# Comparing nanobody variants against a DUF2849 protein

The target was a DUF2849 domain-containing protein from Hyphomicrobiales.

Target sequence: MTGHKTGKILTANRLIDGVSVWFSANSEWVEDIREGFVARHEEAVKALEAAGAEAQADNRVVDANLIDVVEGEGGLRAIRLRERIRAEGPTIAYLPNSKPADAKTRAA

Starting nanobody, numbered sequentially along the chain: EVQLVESGGGLVQPGRSLTLSCAASGFTVSFLALGWYRQAPGKQRELVAAIHFGDTKYADSVKGRFTISRDNAKNSIYLQMNSLRPEDTALYYCAKLRAAPGGDFWDGIPEYWGQGTQVTVSS

In silico complex, binder last:
Amino acid sequence: MTGHKTGKILTANRLIDGVSVWFSANSEWVEDIREGFVARHEEAVKALEAAGAEAQADNRVVDANLIDVVEGEGGLRAIRLRERIRAEGPTIAYLPNSKPADAKTRAA
Amino acid sequence: EVQLVESGGGLVQPGRSLTLSCAASGFTVSFLALGWYRQAPGKQRELVAAIHFGDTKYADSVKGRFTISRDNAKNSIYLQMNSLRPEDTALYYCAKLRAAPGGDFWDGIPEYWGQGTQVTVSS
Repeated sequence: MTGHKTGKILTANRLIDGVSVWFSANSEWVEDIREGFVARHEEAVKALEAAGAEAQADNRVVDANLIDVVEGEGGLRAIRLRERIRAEGPTIAYLPNSKPADAKTRAA
Repeated sequence: EVQLVESGGGLVQPGRSLTLSCAASGFTVSFLALGWYRQAPGKQRELVAAIHFGDTKYADSVKGRFTISRDNAKNSIYLQMNSLRPEDTALYYCAKLRAAPGGDFWDGIPEYWGQGTQVTVSS
């Protein structure tokens, strides 16, 4: 059973709006960590590092860095709590009339 | 804006080797999922090899004989074809792939194609 593989994923904040993003298998920055590309080999890790450096140099994102993730029964999750909060949003209950600052409720 | 140009095809005898090249242009990052497709006469186009972030995959019919590789400095990918057989005769295309949701790049949808390069294996 393969349910507990670990790996690294590239994350950053988008420069134009500050939204937390993750780098996908299609070389796009997505807003759902579960759509992120997971590197499980040293070569893939170095490629993600290069992709992050390039995106920062092109002023598309800031704070590009690799974080550790695990794939389990509930899907892909960040191992460190701080990164899980970034991916899943604050613990505040859903507020239907909330301003866009609660953008975690957006799709993708 | 994305352009893919294949080269290296030709007529070769069975058992010989050939290297195909695909030069890519019009994109800013060498992190694309890229693949080689082939289309034999009267057949559907099939993906035979693909590469993404150093991960490679192959169709069963070419495993052990074909090797895909990438040279990021030249913004190119290659297909080394060894032990060629008459059934490898086909028009070979380089393509950029978009992965399916949740997806493996092998199951991806080709977004851009090159013009193709003909490989003919005959005695």

All structures and binding changes described here were predicted by a computational model, not observed in experiments.

## 1. Valine 29 to histidine

The first replacement put histidine at the nanobody's Val29, a CDR1 residue with no stable target contact. Computed binding stayed about level, so the starting design remained the current lead. The mutant could not be placed reliably on the target, leaving its contacts unknown.

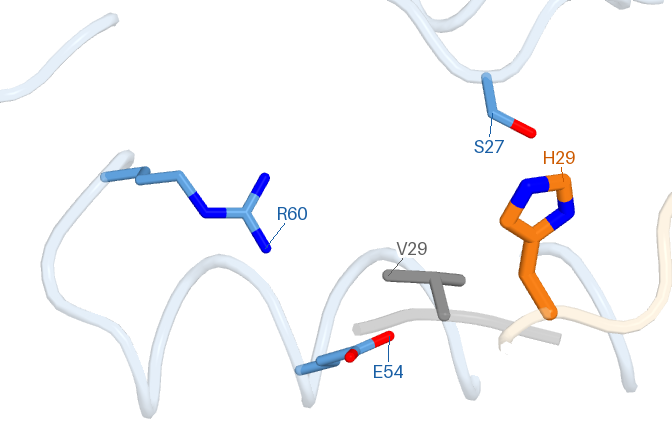
Valine 29 to histidine, with the old side chain in gray, the new one in orange and target residues Ser27, Glu54 and Arg60 in blue. Throughout, dashed lines are the polar contacts of just the one model drawn; only those that persist from model to model count as bonds in the text.

## 2. Valine 29 to arginine

The same unengaged valine next became a long, positively charged arginine. By the score, this mutant was comparable to the current lead. Arg29 found no lasting partner either, which probably explains the indifference.

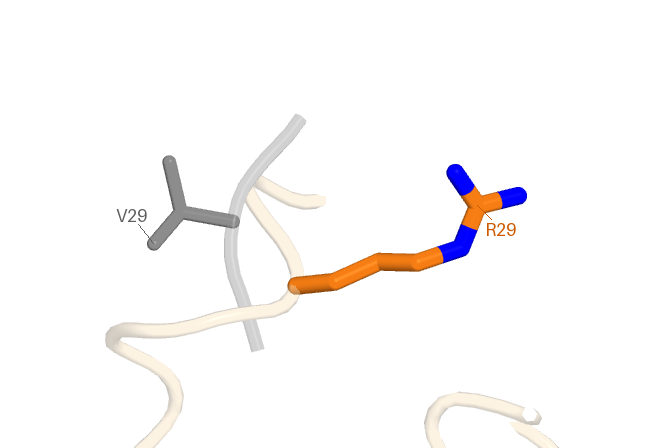
Valine 29 to arginine, with the old binder laid onto the new pose.

## 3. Glycine 54 to serine

In CDR2, serine replaced Gly54, which only grazed the target's Glu43. The model rated binding about equally likely. Ser54 brushed target His41 and Glu43, while the binder's Phe31 traded target Ala51 for Phe37 and Leu48, and its Phe53 reached Glu43. These shifts apparently brought no net benefit.

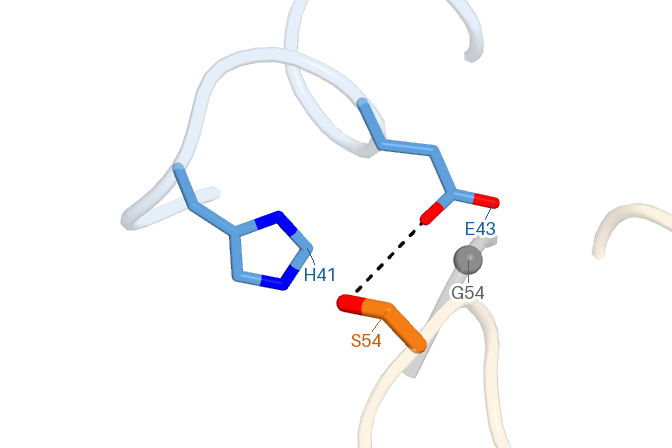
Glycine 54 to serine, with target His41 and Glu43.

## 4. Leucine 97 to tyrosine

Leu97 in CDR3, in faint contact with the target's Asn26, was exchanged for tyrosine. Predicted stability hardly moved. The modelled arrangement was too uncertain to show where the ring went.

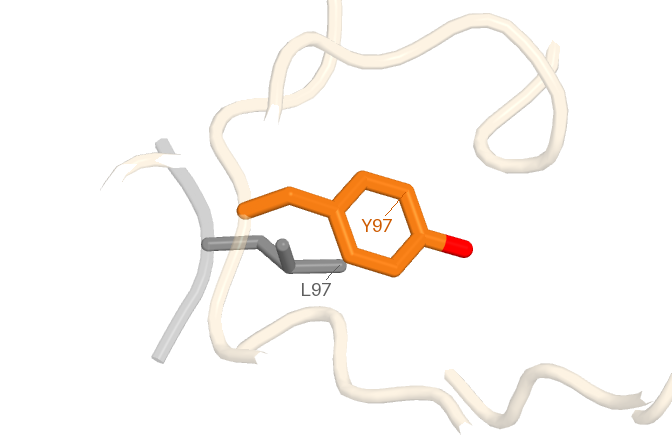
Leucine 97 to tyrosine in close-up.

## 5. Leucine 97 to glutamine

Polar glutamine then took the place of that leucine beside target Asn26. The result was a near tie by the score. Gln97 also just skimmed Asn26, and binder Phe31 picked up target Glu54. Position 97 seemed to contribute little directly.

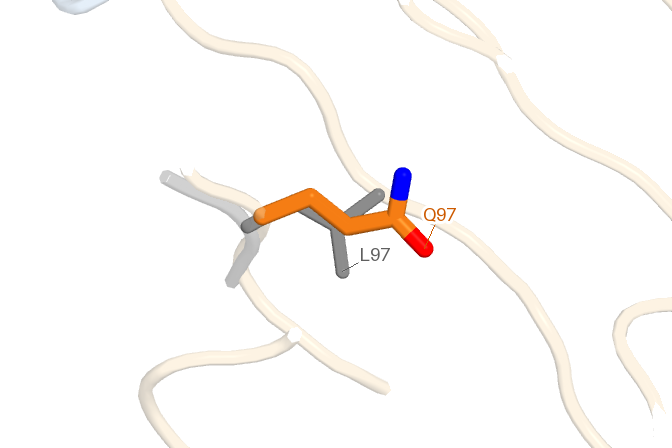
Leucine 97 to glutamine in close-up.

## 6. Arginine 98 to histidine

Arg98 in CDR3, which formed a salt bridge with the target's Glu28, was changed to histidine. Computed binding was essentially unchanged. No dependable structure emerged, but since histidine is shorter and mostly neutral, the salt bridge may have been dispensable in this design.

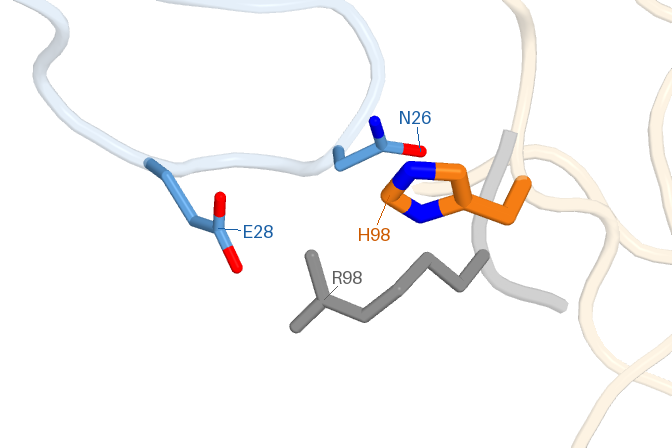
Arginine 98 to histidine, with target Asn26 and Glu28.

## 7. Phenylalanine 53 to lysine

Lysine replaced Phe53, a CDR2 residue whose ring rested against the target's Phe37, Ala44 and Ala47. The mutant was inferior by the score and was dropped. Its placement was uncertain, but a flexible, charged side chain would plausibly fit that nonpolar patch poorly and be costly to bury.

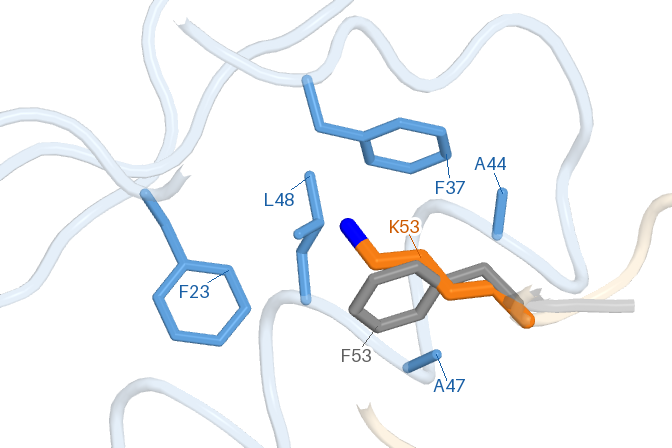
Phenylalanine 53 to lysine, laid onto the earlier pose, with target Phe37, Ala44, Ala47 and Leu48.

## 8. Alanine 99 to valine

Ala99 in CDR3, which made a backbone hydrogen bond to the target's Asn26, became valine. Computed binding went up sharply, and this mutant became the current lead.

Val99 kept the hydrogen bond and also pressed against target Ala25. Elsewhere, binder Asp55 gained contact with target His41, while binder Phe31 lost contact with Ala47. Valine's two extra methyl groups probably filled space beside the target loop without disturbing the backbone pairing.

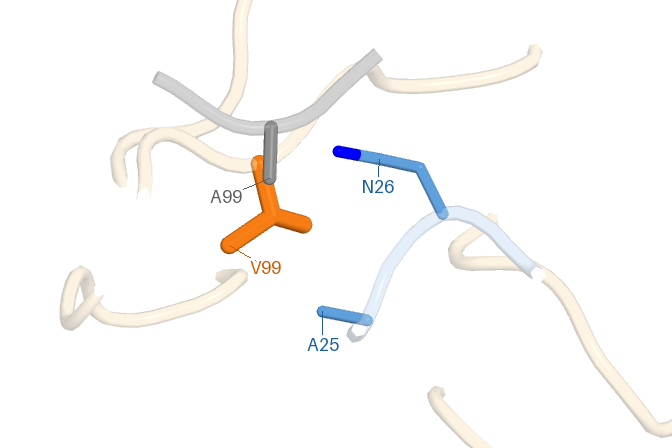
Alanine 99 to valine, with target Ala25 and Asn26.

## 9. Leucine 32 to asparagine

With Val99 in place, asparagine replaced Leu32 in CDR1, which had lain against the target's Asn26 and Ser27. This was predicted to stabilize the complex greatly, and the current lead now carried both replacements.

Asn32 formed a hydrogen bond to Ser27. The neighboring Phe31 gave up its backbone bond to that serine and gained contact with target Phe23. An amide likely suited this polar stretch better than leucine, which is similar in size but cannot hydrogen-bond through its side chain.

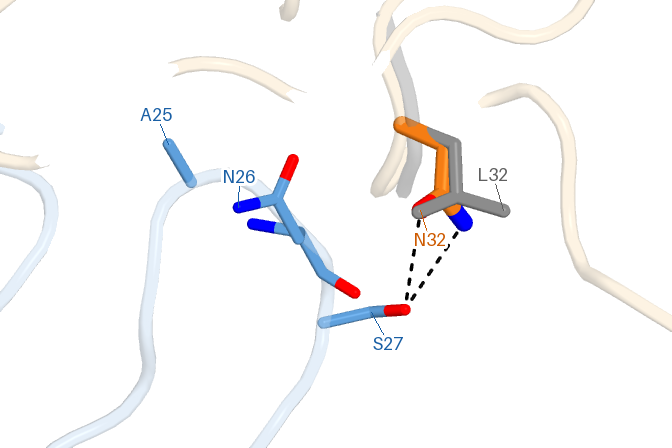
Leucine 32 to asparagine, with target Ala25, Asn26 and Ser27.

## 10. Histidine 52 to isoleucine

His52 in CDR2 sat against the target's Ala25 and Phe37 and hydrogen-bonded to the Ala25 backbone. With isoleucine there, the nanobody was much less likely to bind, by the model.

Ile52 touched both residues but lost the hydrogen bond, probably leaving a backbone group covered and without a partner. Binder Phe31 regained its bond to target Ser27, and binder Phe53 reached target Phe23, but these gains did not compensate.

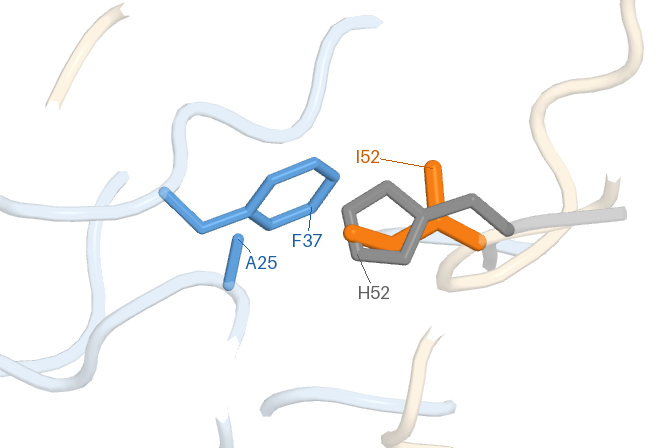
Histidine 52 to isoleucine, with target Ala25 and Phe37.

## 11. Lysine 57 to asparagine

Lys57 in CDR2, which had no persistent target contact, was switched to asparagine. The mutant scored on a par with the current lead. Asn57 also stayed clear of the target, so the lost charge presumably mattered little.

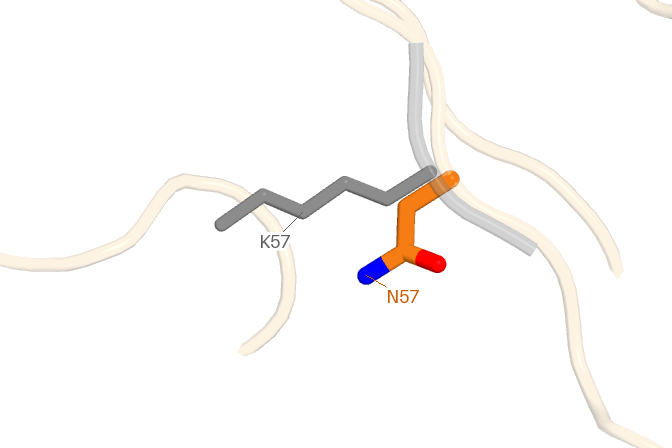
Lysine 57 to asparagine in close-up.

## 12. Histidine 52 to aspartate

Aspartate was next tried in place of His52, the partner of target Ala25 and Phe37. Computed binding went down steeply. No trustworthy structure resulted, but aspartate is short, charged and normally unable to donate a hydrogen bond. Together with the isoleucine result, this suggested that the site favors histidine's combination of a ring and a hydrogen-bonding group.

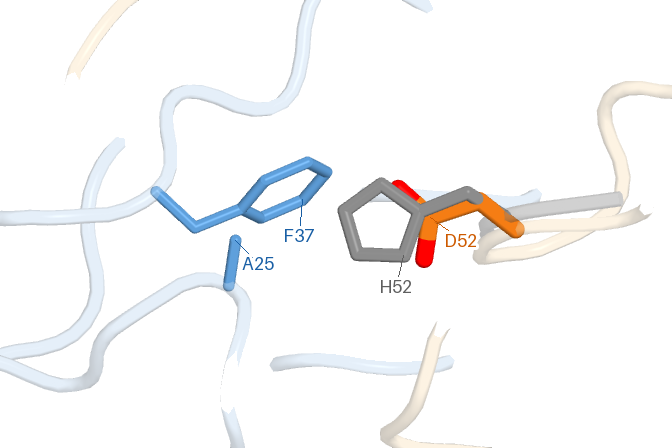
Histidine 52 to aspartate, with target Ala25 and Phe37.

## 13. Serine 30 to methionine

Methionine replaced Ser30, a CDR1 residue that lightly touched the target's Ala47. The complex was predicted to be about as stable as before. Met30 made fuller contact with that helix residue, but the gain may have been offset by the cost of restraining a flexible side chain.

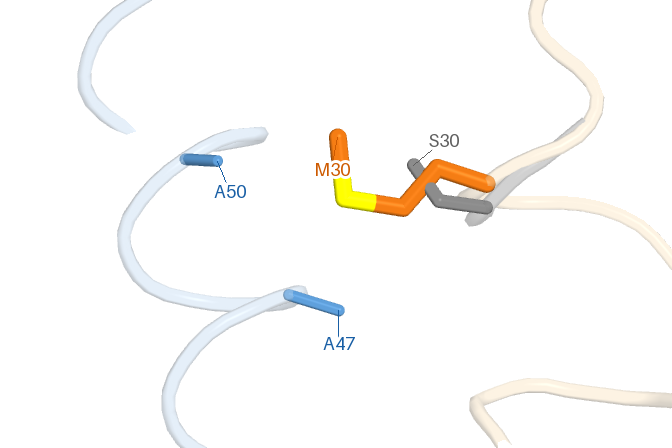
Serine 30 to methionine, with target Ala47 and Ala50.

## 14. Alanine 33 to tryptophan

Ala33 in CDR1, with no consistent target contact, became tryptophan. This mutant was far inferior by the score. The model gave no reliable arrangement, so contacts could not explain the drop. The bulky ring may have crowded the interface or displaced nearby binder loops.

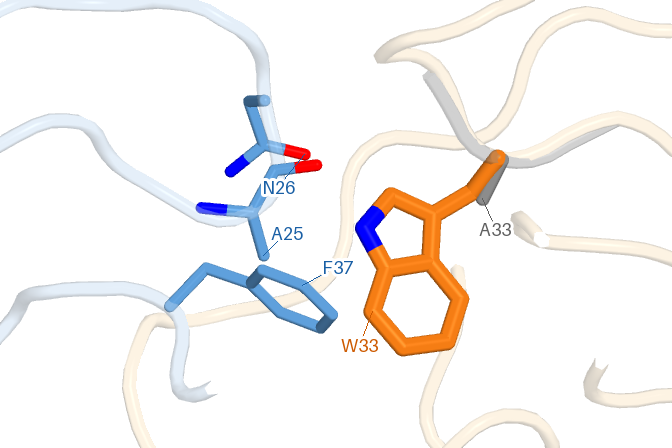
Alanine 33 to tryptophan, laid onto the earlier pose, with target Ala25, Asn26 and Phe37.

## 15. Aspartate 55 to threonine

Threonine stood in for Asp55, a CDR2 residue that leaned on the target's His41 and hydrogen-bonded to it. Computed binding held roughly steady, and the current lead kept aspartate. Thr55 preserved the bond with less close packing, suggesting that a negative charge was not required.

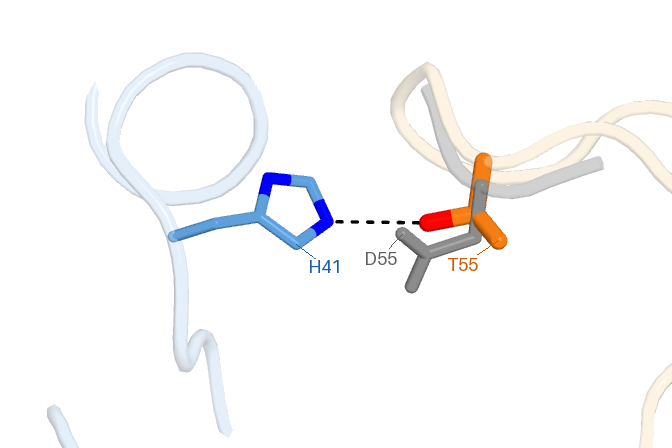
Aspartate 55 to threonine, with target His41.

## 16. Glycine 54 to arginine

Gly54, still in glancing contact with the target's Glu43, was changed to arginine. The replacement was predicted to destabilize the complex severely.

Arg54 lay against Glu43 but formed no salt bridge, despite the opposite charges. Since serine had been tolerated here in the starting design, arginine's bulk or charge was a likelier cause than the loss of glycine's flexibility.

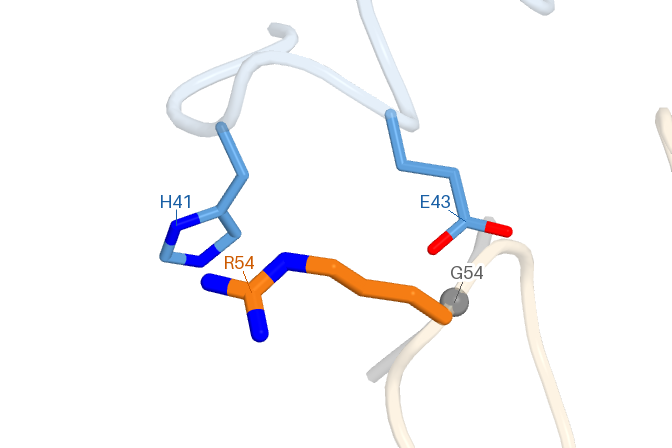
Glycine 54 to arginine, with target His41 and Glu43.

## 17. Phenylalanine 53 to leucine

Leucine replaced Phe53, which in the current lead contacted the target's Phe37, Ala44, Ala47 and Leu48. By the model, binding became far less likely.

Leu53 retained the other partners but no longer reached Leu48, while binder Phe31 recovered its backbone bond to target Ser27. With lysine also disfavored, the patch appeared to need a side chain both nonpolar and large enough to fill it.

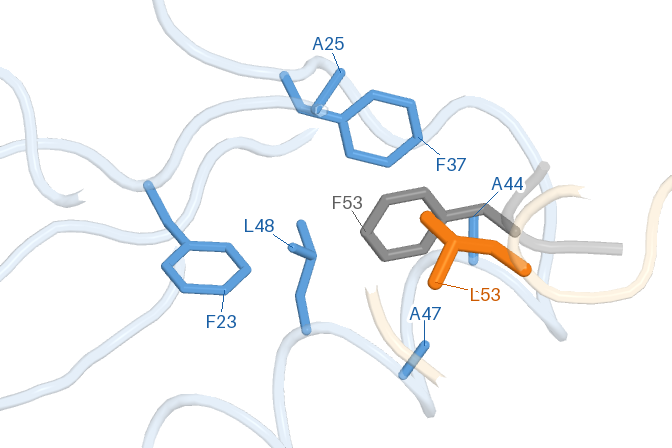
Phenylalanine 53 to leucine, with target Phe37, Ala44, Ala47 and Leu48.

## What this target wants from a binder

The best design combined alanine 99 to valine with leucine 32 to asparagine, and was far superior to the start by the score.

Final sequence: EVQLVESGGGLVQPGRSLTLSCAASGFTVSFNALGWYRQAPGKQRELVAAIHFGDTKYADSVKGRFTISRDNAKNSIYLQMNSLRPEDTALYYCAKLRVAPGGDFWDGIPEYWGQGTQVTVSS

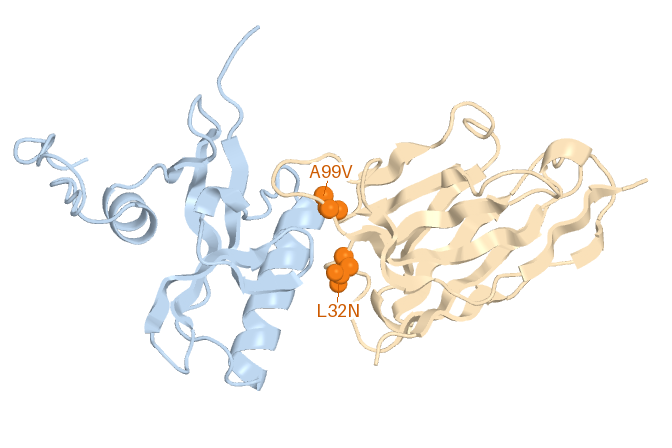
The final complex, with the target in pale blue, the binder in pale orange and the replaced side chains, Asn32 and Val99, as orange spheres.

In this confidently modelled interface, binder aromatics covered the target's nonpolar surface. Phe31 lay on Phe23, Ala47, Ala50 and Ala51, and Phe53 on Phe37, Ala44, Ala47 and Leu48. Along the target's Ala25 to Ser27 stretch, the predictions favored close fit combined with hydrogen bonding: histidine at binder position 52, a small amide at 32 and a compact, branched hydrophobic residue at 99.

Around these, binder Asp55 bonded to target His41 and binder Arg98 paired with Glu28, though each tolerated the one replacement tried. The framework's Arg70 formed a salt bridge with target Glu43, and CDR3's Pro101 touched Glu35. Like Phe31, neither was varied, so their importance remained untested.

The predictions argued against shrinking or charging Phe53, swapping His52 for a purely nonpolar or acidic residue, and putting very large side chains at positions 33 and 54. They favored a binder that keeps its rings on the nonpolar patch and meets the adjacent polar stretch with snug, hydrogen-bonding residues.